Variants of a minibinder against a DUF4352 domain-containing protein

The target is a DUF4352 domain-containing protein from Micromonosporaceae.

Target sequence: MRGGDFEFTVNSVKCGLSKVGDEFLNVRAQGSYCQIIVTAKNVTRSAHLFNAGSTLTAQDGAGREYSPDGRAGMYGNEDAQGFLDQINPGNSVRAKVHFDVPKGTKLKSITFDAGLFTLAEDAVVTL

Starting binder sequence: SLKREKIEKRFRRIIASKAQNIINYLEDNKELIGDPDIDDIIDAHKELKAGIENGEPAENLIEKLKEYDKKYPGYGFDQFLEMVEILHEDLAAQ

A model of the two together, with the target as the first chain:
């Protein structure tokens, strides 16, 4: 699915996670985490900045909208991969993006906002 | 502890690297963006990067980031604020 300068792939969706990180630095969800693994590929001819924290939003079937959990993004990705990364033409970055949702919640869709660094249109992926 | 200090140092290097990414992007695209404040915004990111690298206290960085986010909304200062606040709060709570 193309959203402006990037082509996005949802590689997996896994919900029901209580904690993200390692033994020493970790974060616990208030409800539970839904983890989305996403790949952003730069499909343009110049380098572009990708930020999963501002690009992804999640929607459930009850009309709720969720933003990525910042702690889980920092602790769940090596070197905070997927957050404020420059991607060269033809290259890809994989990010683990976590949404703190009420227990038992199923996500319906992910919106990929083109963001403030591009004029491209948003993309919506149905889960 | 030495482990906490190593973790903080590593995350500061990561955040500084992210600041450099934004600096590069803004410098490469400032004509397309067309913001009359663009050079000041780039300088603000450079100041942030330098402060992070030089070990500036997290409290000072947070105060600067709040001011820059108010002054230059939409240029990523809110994302750096979140990163620095998370790190400061979590390591201080150890």
């Amino acid at each position: 699915m193309r959203g402006g300068d990037f082509e996005f792939t949802v590689n997996s969706v896994k919900c029901g996670l209580s904690k993200v990180g390692d033994e020493f630095l970790n974060v616990r969800a208030q409800g539970s985490y839904c983890q989305i693994i996403v790949t952003a590929k730069n499909v343009t001819r110049s380098a572009h900045l990708f930020n999963a924290g501002s690009t992804l939003t999640a929607q459930d079937g009850a009309g709720r909208e969720y933003s990525p959990d910042g702690r889980a993004g920092m602790y769940g990705n090596e070197d905070a991969q997927g957050f404020l990364d420059q991607i060269n033409p033809g290259n890809s970055v994989r990010a683990k993006v976590h949404f703190d949702v009420p227990k038992g919640t199923k996500l319906k869709s992910i919106t990929f906002d083109a963001g403030l660094f591009t004029l491209a249109e948003d993309a919506v992926v149905t889960l | 502890s030495l482990k906490r200090e190593k973790i903080e140092k590593r995350f500061r290097r990561i955040i500084a690297s992210k600041a450099q990414n934004i600096i590069n992007y803004l410098e490469d695209n400032k004509e397309l963006i067309g913001d009359p404040d663009i050079d000041d915004i780039i300088d603000a990111h450079k100041e942030l990067k330098a402060g992070i690298e030089n070990g500036e206290p997290a409290e000072n960085l947070i105060e600067k980031l709040k001011e820059y986010d108010k002054k230059y909304p939409g240029y990523g200062f809110d994302q750096f604020l979140e990163m620095v606040e998370i790190l400061h709060e979590d390591l201080a709570a150890q």

Every structure here, and every verdict on whether an edit helps, harms or preserves binding, is computed rather than measured.

In what direction, if any, would p.Ile7Leu move the starting binder's affinity for the target?

Prediction: Upward. In the binder's first helix, both isoleucine and leucine rest against target Leu25. The contacts alone do not explain the gain, though leucine's branching may fit this nonpolar spot better. This mutant becomes the working design, the best so far and the basis for edits until another outranks it.

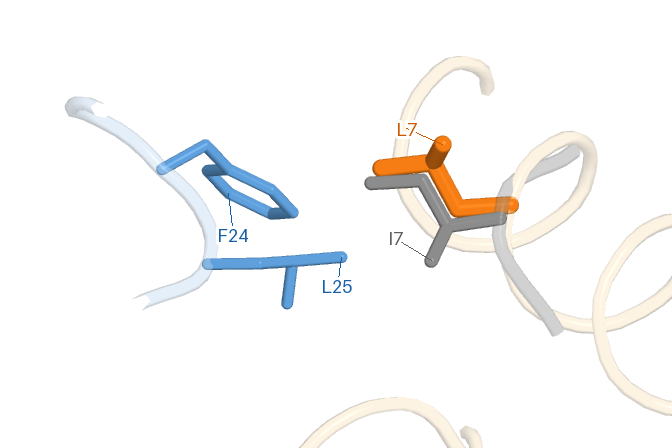
The p.Ile7Leu edit, with the old side chain in gray, the new one in orange, and target Phe24 and Leu25 in blue. These views use one predicted model apiece and draw its polar contacts as dashes; the text follows the consensus of the predictions, so the two can differ.

How does p.Leu91Met change the working design's affinity?

Prediction: It probably lowers it. In the fourth helix, methionine meets target Leu25 just as leucine does, and binder Phe11 now reaches Leu25 too. Nothing in these contacts accounts for the decline. Leu91 stays.

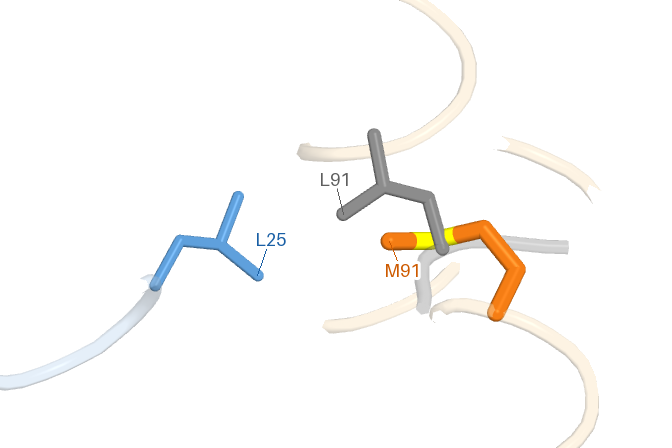
The p.Leu91Met edit beside target Leu25.

Is the binder worse than the working design after p.Asp90Val?

Prediction: Yes, it is expected to bind worse. Asp90, in the fourth helix, forms a salt bridge with target Arg71 and a hydrogen bond with target Tyr75. Valine can form neither, a likely reason for the loss, and only grazes target Leu25. Binder Gln79 also loses its hydrogen bond to target Asn51.

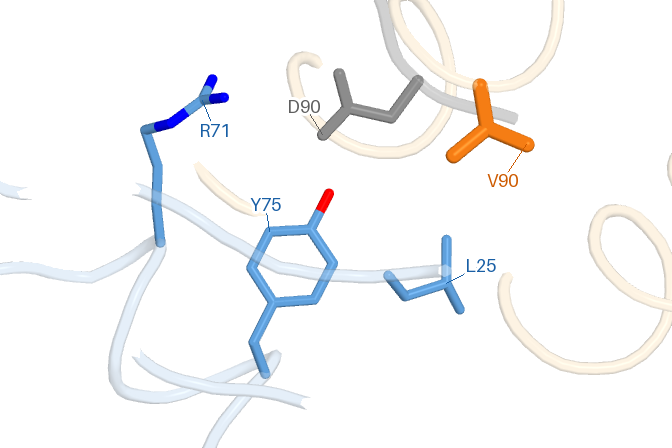
The p.Asp90Val edit with target Leu25, Arg71 and Tyr75.

Could you say whether the binder attaches better after p.Lys18Glu?

Prediction: No, it is modelled to attach less well. Lys18, in the first helix, hydrogen-bonds to the backbone of target Asp79, Ala80 and Phe83 and forms a salt bridge with Asp85. Glutamate still lies against target Phe83 and Leu84 and bonds to the Leu84 backbone, but it brings a negative charge close to Asp85. Repulsion plausibly replaces attraction.

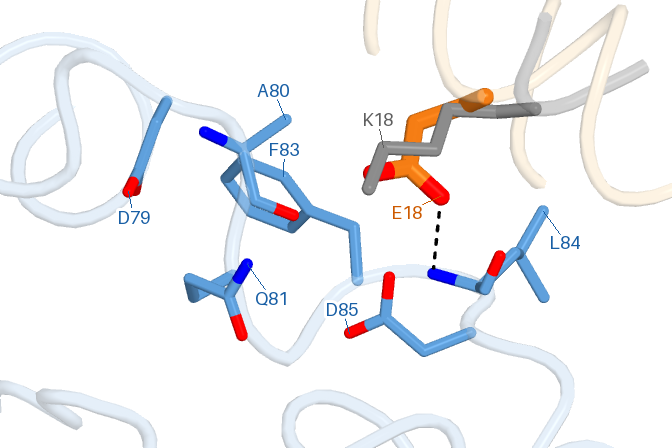
The p.Lys18Glu edit with target Asp79, Ala80, Phe83, Leu84 and Asp85.

Does p.Ile86Arg weaken or strengthen binding?

Prediction: It greatly weakens computed binding. Ile86, in the fourth helix, nestles against target Arg71, Met74 and Tyr75. Arginine keeps only the Arg71 contact, setting like charges side by side. Repulsion and lost nonpolar contact probably outweigh the gains elsewhere, which include hydrogen bonds from binder Tyr25 and Gln94 to the target backbone.

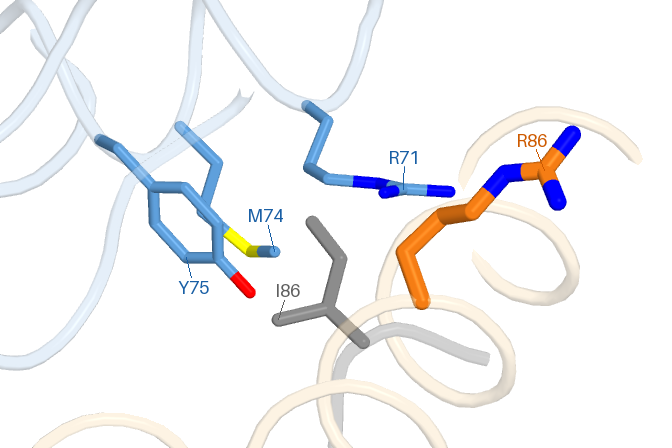
The p.Ile86Arg edit with target Arg71, Met74 and Tyr75.

Say the binder carries p.Leu7Tyr. Gain, loss, or no real change in binding?

Prediction: Loss. Tyrosine touches target Leu25 as leucine does, so the contacts offer no clear cause. With leucine ahead of both isoleucine and tyrosine, this first-helix position seems sensitive to side-chain shape.

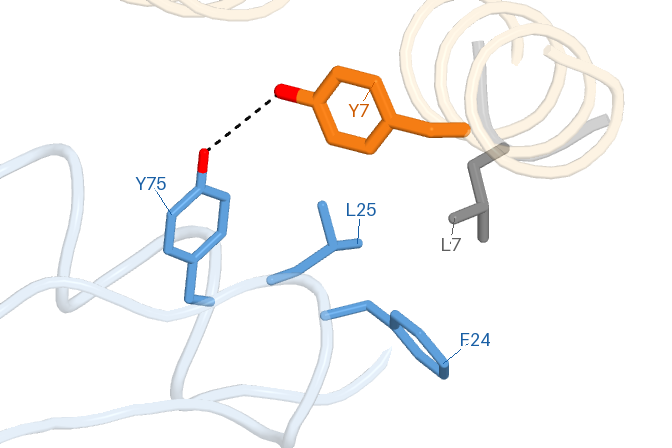
The p.Leu7Tyr edit with target Phe24, Leu25 and Tyr75.

In what direction, if any, would p.Arg4Val + p.Tyr25Phe move binding?

Prediction: No direction; it stays about level. Both sites lie in the first helix, and position 4 makes no lasting target contact with either residue. Binder Phe25 keeps tyrosine's contacts with target Leu49 and Phe117 but loses His48, while binder Arg13 gains a salt bridge to target Asp79. The hydroxyl looks dispensable in this mutant, and neither edit is kept.

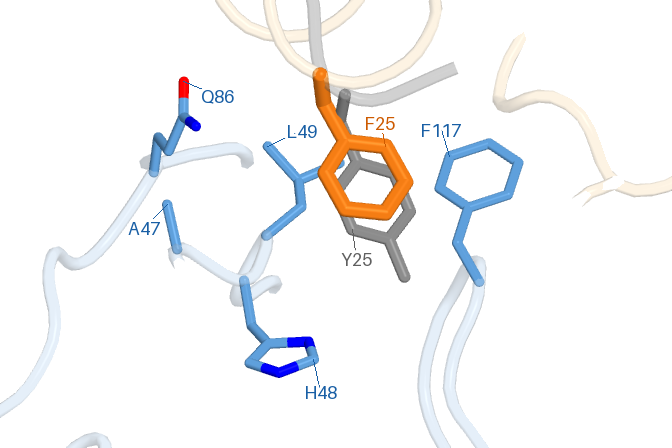
The p.Tyr25Phe edit with target Ala47, His48, Leu49, Gln86 and Phe117.

How does p.Lys18Leu change affinity for the target?

Prediction: It probably leaves it unchanged. Leucine gives up lysine's hydrogen bonds and salt bridge but still sits against target Ala80, Phe83 and Leu84. Binder Arg10 gains salt bridges to target Asp22 and Glu78, which may compensate. The comparison suggests that glutamate's penalty at position 18 owes more to its negative charge than to lysine's absence. Lys18 stays.

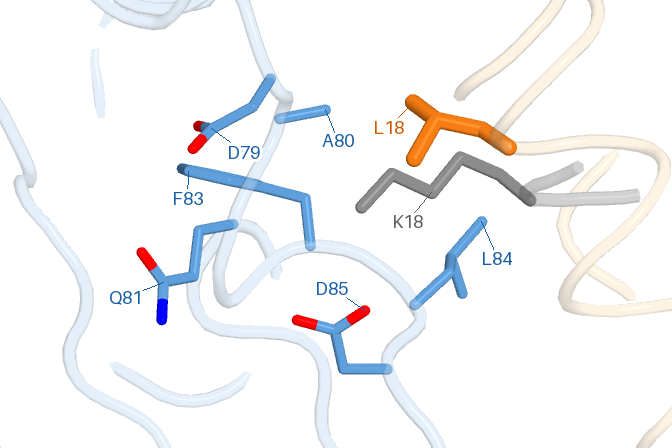
The p.Lys18Leu edit with target Asp79, Ala80, Phe83, Leu84 and Asp85.

Is the mutant p.Arg4Glu + p.Leu7Tyr a worse binder than the working design?

Prediction: Yes, it is expected to bind worse. Binder position 4 still has no stable partner on the target, and Tyr7 takes over leucine's contact with target Leu25. Since p.Leu7Tyr is unfavorable alone, it could account for this result without any effect from Glu4.

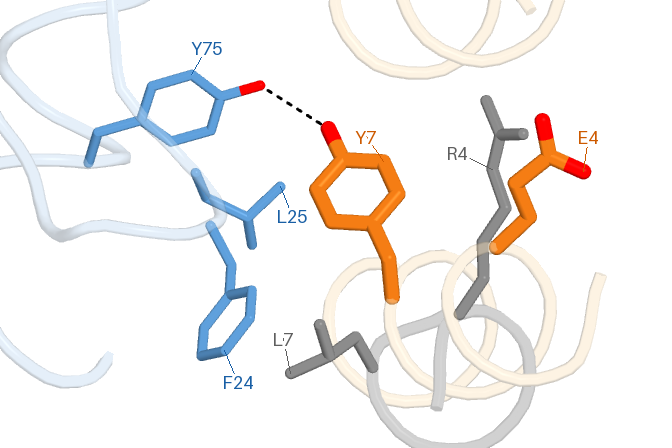
The edits p.Arg4Glu + p.Leu7Tyr with target Phe24, Leu25 and Tyr75.

Could you say whether p.Lys3Gln + p.Asn21Tyr makes the binder attach better?

Prediction: No, it is modelled to attach less well. In the first helix, Gln3 exchanges lysine's packing against target Phe24 for a hydrogen bond to that residue's backbone. Tyr21 leans on target Asp85 but loses asparagine's hydrogen bond to the Leu84 backbone. Either exchange could be costly, and this mutant cannot separate them.

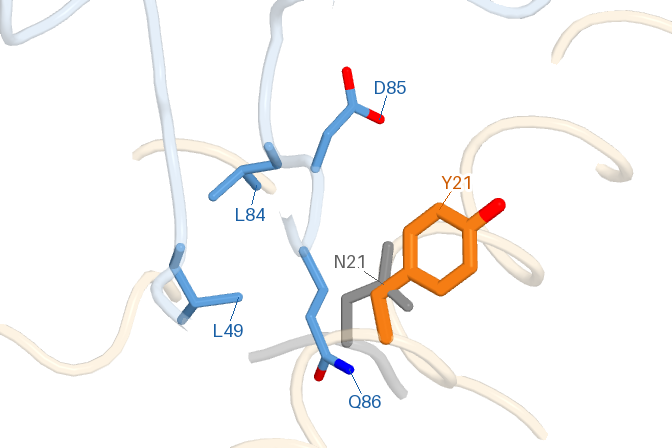
The p.Asn21Tyr edit with target Leu49, Leu84, Asp85 and Gln86.

Does p.Asp90Tyr weaken or strengthen binding?

Prediction: It weakens computed binding by a wide margin. Tyrosine reaches target Leu25 but forfeits aspartate's salt bridge to Arg71 and hydrogen bond to Tyr75. Valine loses the same bonds, so the site appears to favor a small acidic group, and the ring's bulk may add to the penalty.

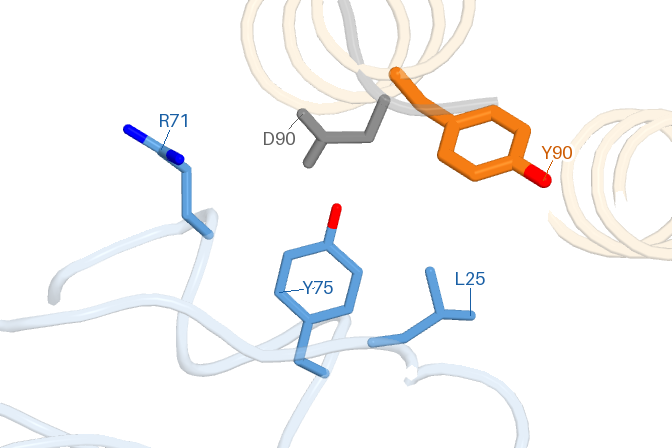
The p.Asp90Tyr edit with target Leu25, Arg71 and Tyr75.

Say p.Lys6Val goes into the binder. Gain, loss, or no real change in binding?

Prediction: Gain. Lys6, in the first helix, has no persistent contact with the target, whereas valine settles against target Phe24. Covering that aromatic side chain with a nonpolar group is a plausible benefit. A salt bridge from binder Arg13 to target Asp79 also appears, though it occurs in unimproved mutants too. The working design now carries p.Lys6Val + p.Ile7Leu.

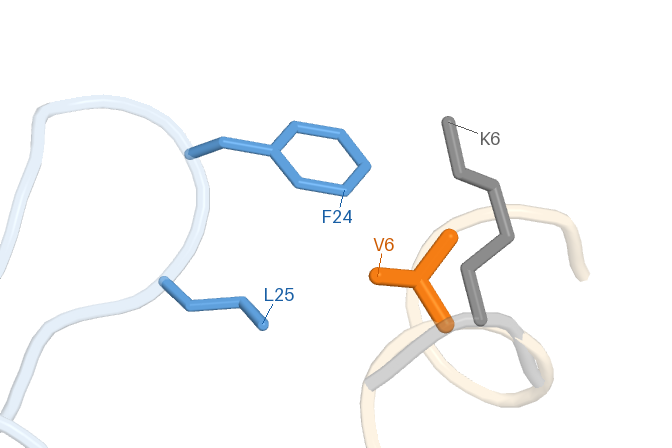
The p.Lys6Val edit with target Phe24 and Leu25, the old binder overlaid on the new pose.

In what direction, if any, would p.Glu82Arg + p.Ile86Ala move binding?

Prediction: Sharply downward. In the fourth helix, Glu82 only brushes target Gly70, while Arg82 hydrogen-bonds to the backbone of target Gly53. Ala86 keeps isoleucine's contact with target Arg71 but loses Gly70. A need for nonpolar bulk at position 86 would fit both this result and p.Ile86Arg, but Arg82 may share the blame.

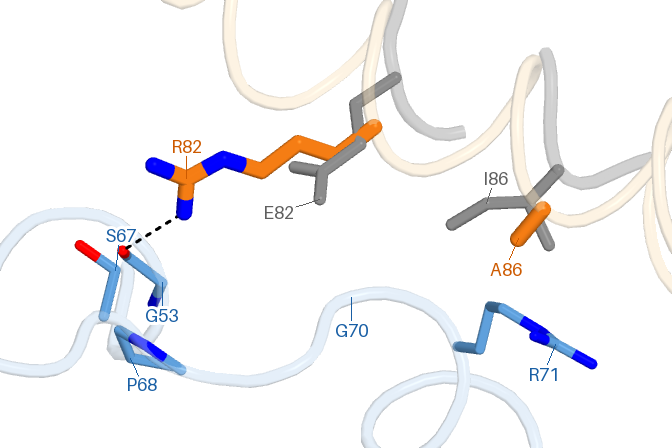
The edits p.Glu82Arg + p.Ile86Ala with target Gly53, Ser67, Pro68, Gly70 and Arg71.

How does p.Phe11Asn change affinity for the target?

Prediction: It probably leaves it unchanged. Phe11, in the first helix, lies against target Met74 and Tyr75. Asparagine retains the Met74 contact and hydrogen-bonds to Tyr75. Binder Arg10 gains a bond to the Met74 backbone, while binder Leu7 loses touch with Tyr75. Polar bonds may offset the lost packing. Phe11 stays.

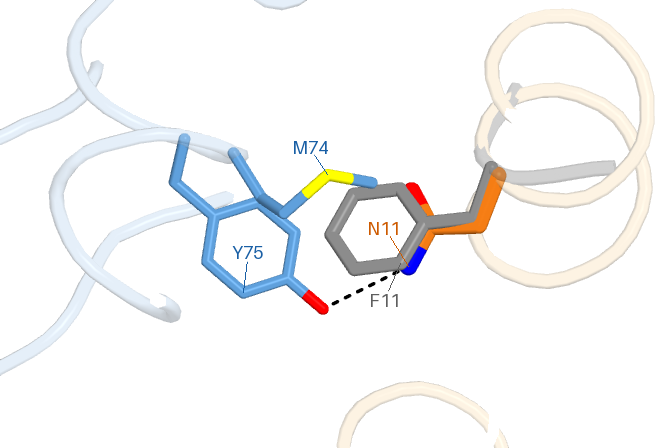
The p.Phe11Asn edit with target Met74 and Tyr75.

Is the binder worse than the working design after p.Ile22Val + p.Phe80Ile?

Prediction: No, it is expected to bind better. Val22 in the first helix and Ile80 in the fourth both keep contact with target Leu84, although position 22 lets go of Leu49. Binder Asn21 gains a hydrogen bond to target Asp85, and binder Arg10 meets target Leu25. Binder Tyr25 leaves target Phe117 and bonds through its backbone to Gln86. Smaller side chains may let the helices seat more favorably, but neither edit can be credited alone. Both join the working design.

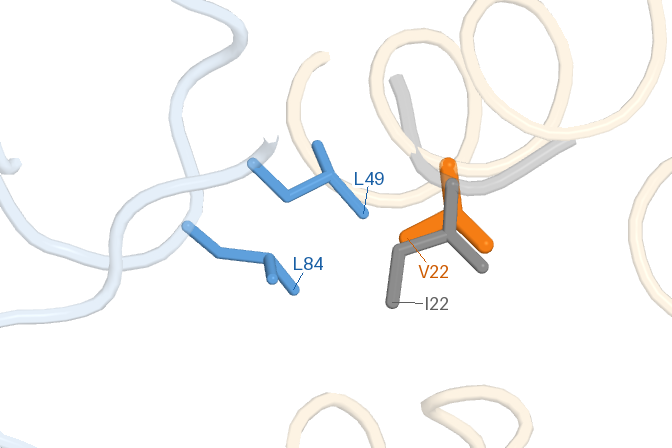
The p.Ile22Val edit with target Leu49 and Leu84.

Could you say whether the binder attaches better after p.Glu89Thr?

Prediction: No, about as before. Glu89, in the fourth helix, forms a salt bridge with target Arg71, which the shorter, uncharged threonine scarcely reaches. That bridge seems to add little, perhaps because binder Asp90 already pairs with Arg71. The edit is not kept.

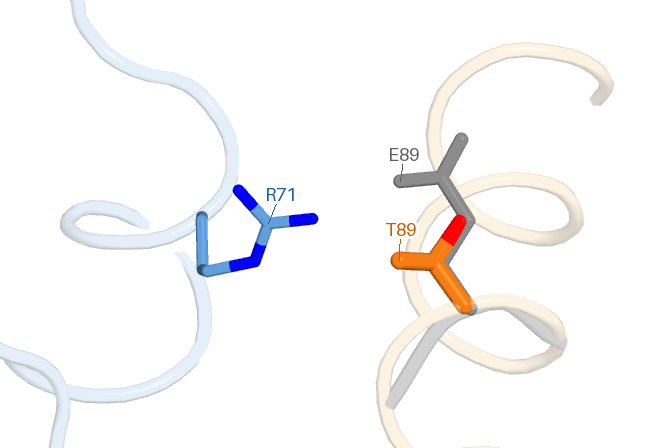
The p.Glu89Thr edit beside target Arg71.

Does p.Glu89Tyr weaken or strengthen binding?

Prediction: Neither; computed binding is about steady. The salt bridge to target Arg71 disappears again, and tyrosine finds no lasting contact in its place. This supports the inference that binder Glu89 matters less than its neighbor Asp90. The working design is unchanged.

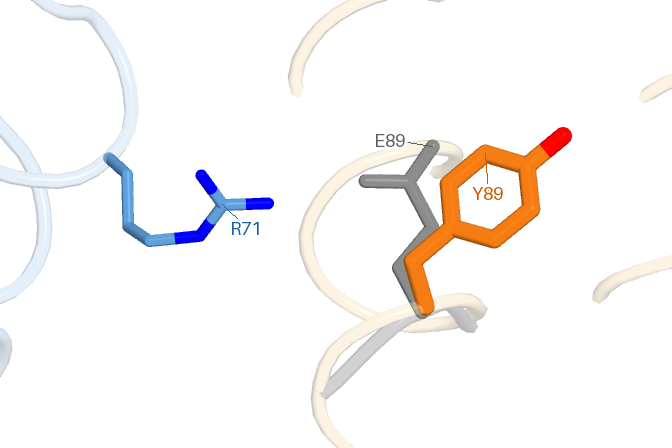
The p.Glu89Tyr edit beside target Arg71.

Say the binder carries p.Asp28Asn. Gain, loss, or no real change in binding?

Prediction: No real change. Asp28, in the first helix, hydrogen-bonds to target Gln86, whereas asparagine only skims it. The bond from the binder's Tyr25 backbone to Gln86 goes too. These links appear to contribute little, possibly because water can replace them. Asp28 stays.

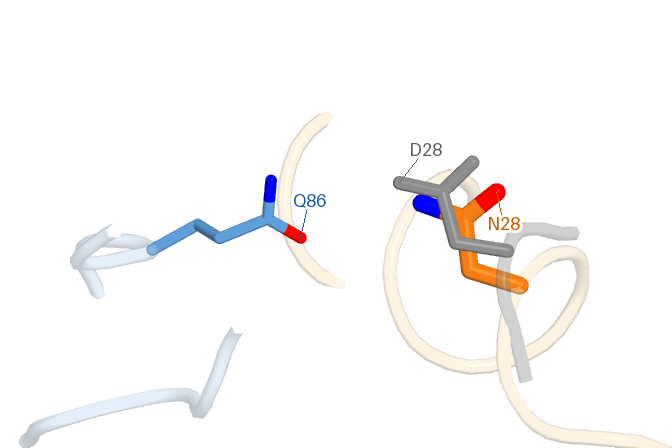
The p.Asp28Asn edit beside target Gln86.

In what direction, if any, would p.Val22Ala + p.Ala58Leu move binding?

Prediction: No direction; it stays roughly put. Ala22 loses valine's contact with target Leu84 and only grazes Leu49, while position 58, in the third helix, holds no regular target contact in either form. Hydrogen bonds to target Asn51, Asp85 and Gln86 disappear, and binder Asn21 comes to rest against Gln86. The contacts do not explain why these losses are tolerated. Neither edit is kept.

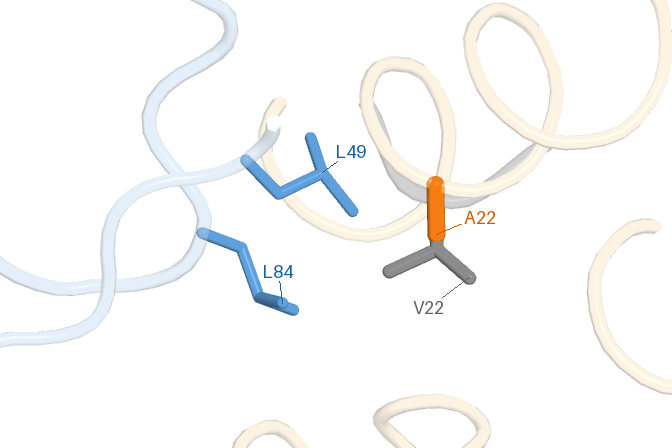
The p.Val22Ala edit with target Leu49 and Leu84.

The best design in the series carries p.Lys6Val + p.Ile7Leu + p.Ile22Val + p.Phe80Ile. It is predicted to bind far better than the starting binder, and its interface is modelled with confidence.

Its sequence: SLKREVLEKRFRRIIASKAQNVINYLEDNKELIGDPDIDDIIDAHKELKAGIENGEPAENLIEKLKEYDKKYPGYGFDQILEMVEILHEDLAAQ

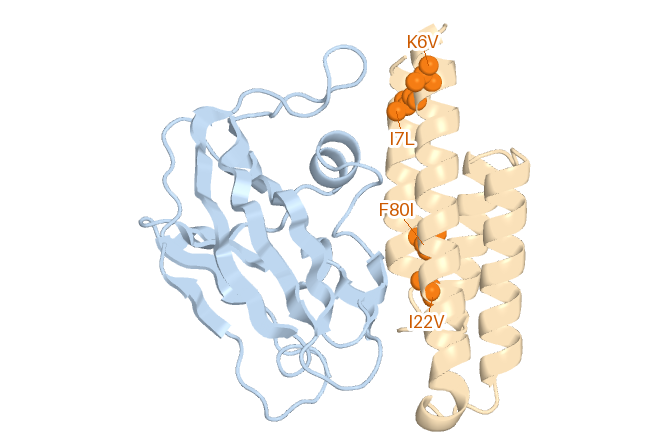
The whole final complex, with the target in pale blue, the binder in pale orange, and side chains that differ from the start as orange spheres.

The predictions favor a binder whose first and fourth helices present well-fitted aliphatic side chains: Val6 and Leu7 against target Phe24 and Leu25, Val22 and Ile80 together against target Leu84, and Ile86 against the target helix bearing Gly70, Arg71 and Met74. The best-supported polar anchor is binder Asp90, paired with target Arg71 and Tyr75. Other binder positions allow some freedom: 18 accepts lysine or leucine, 11 accepts phenylalanine or asparagine, and 28 and 89 need not be acidic.

The predictions disfavor like charges near target Asp85 or Arg71, valine or tyrosine in place of binder Asp90, tyrosine at binder position 7, and methionine at 91. Shrinking binder Ile86 or replacing Lys3 and Asn21 also looks risky, although that evidence comes only from paired edits.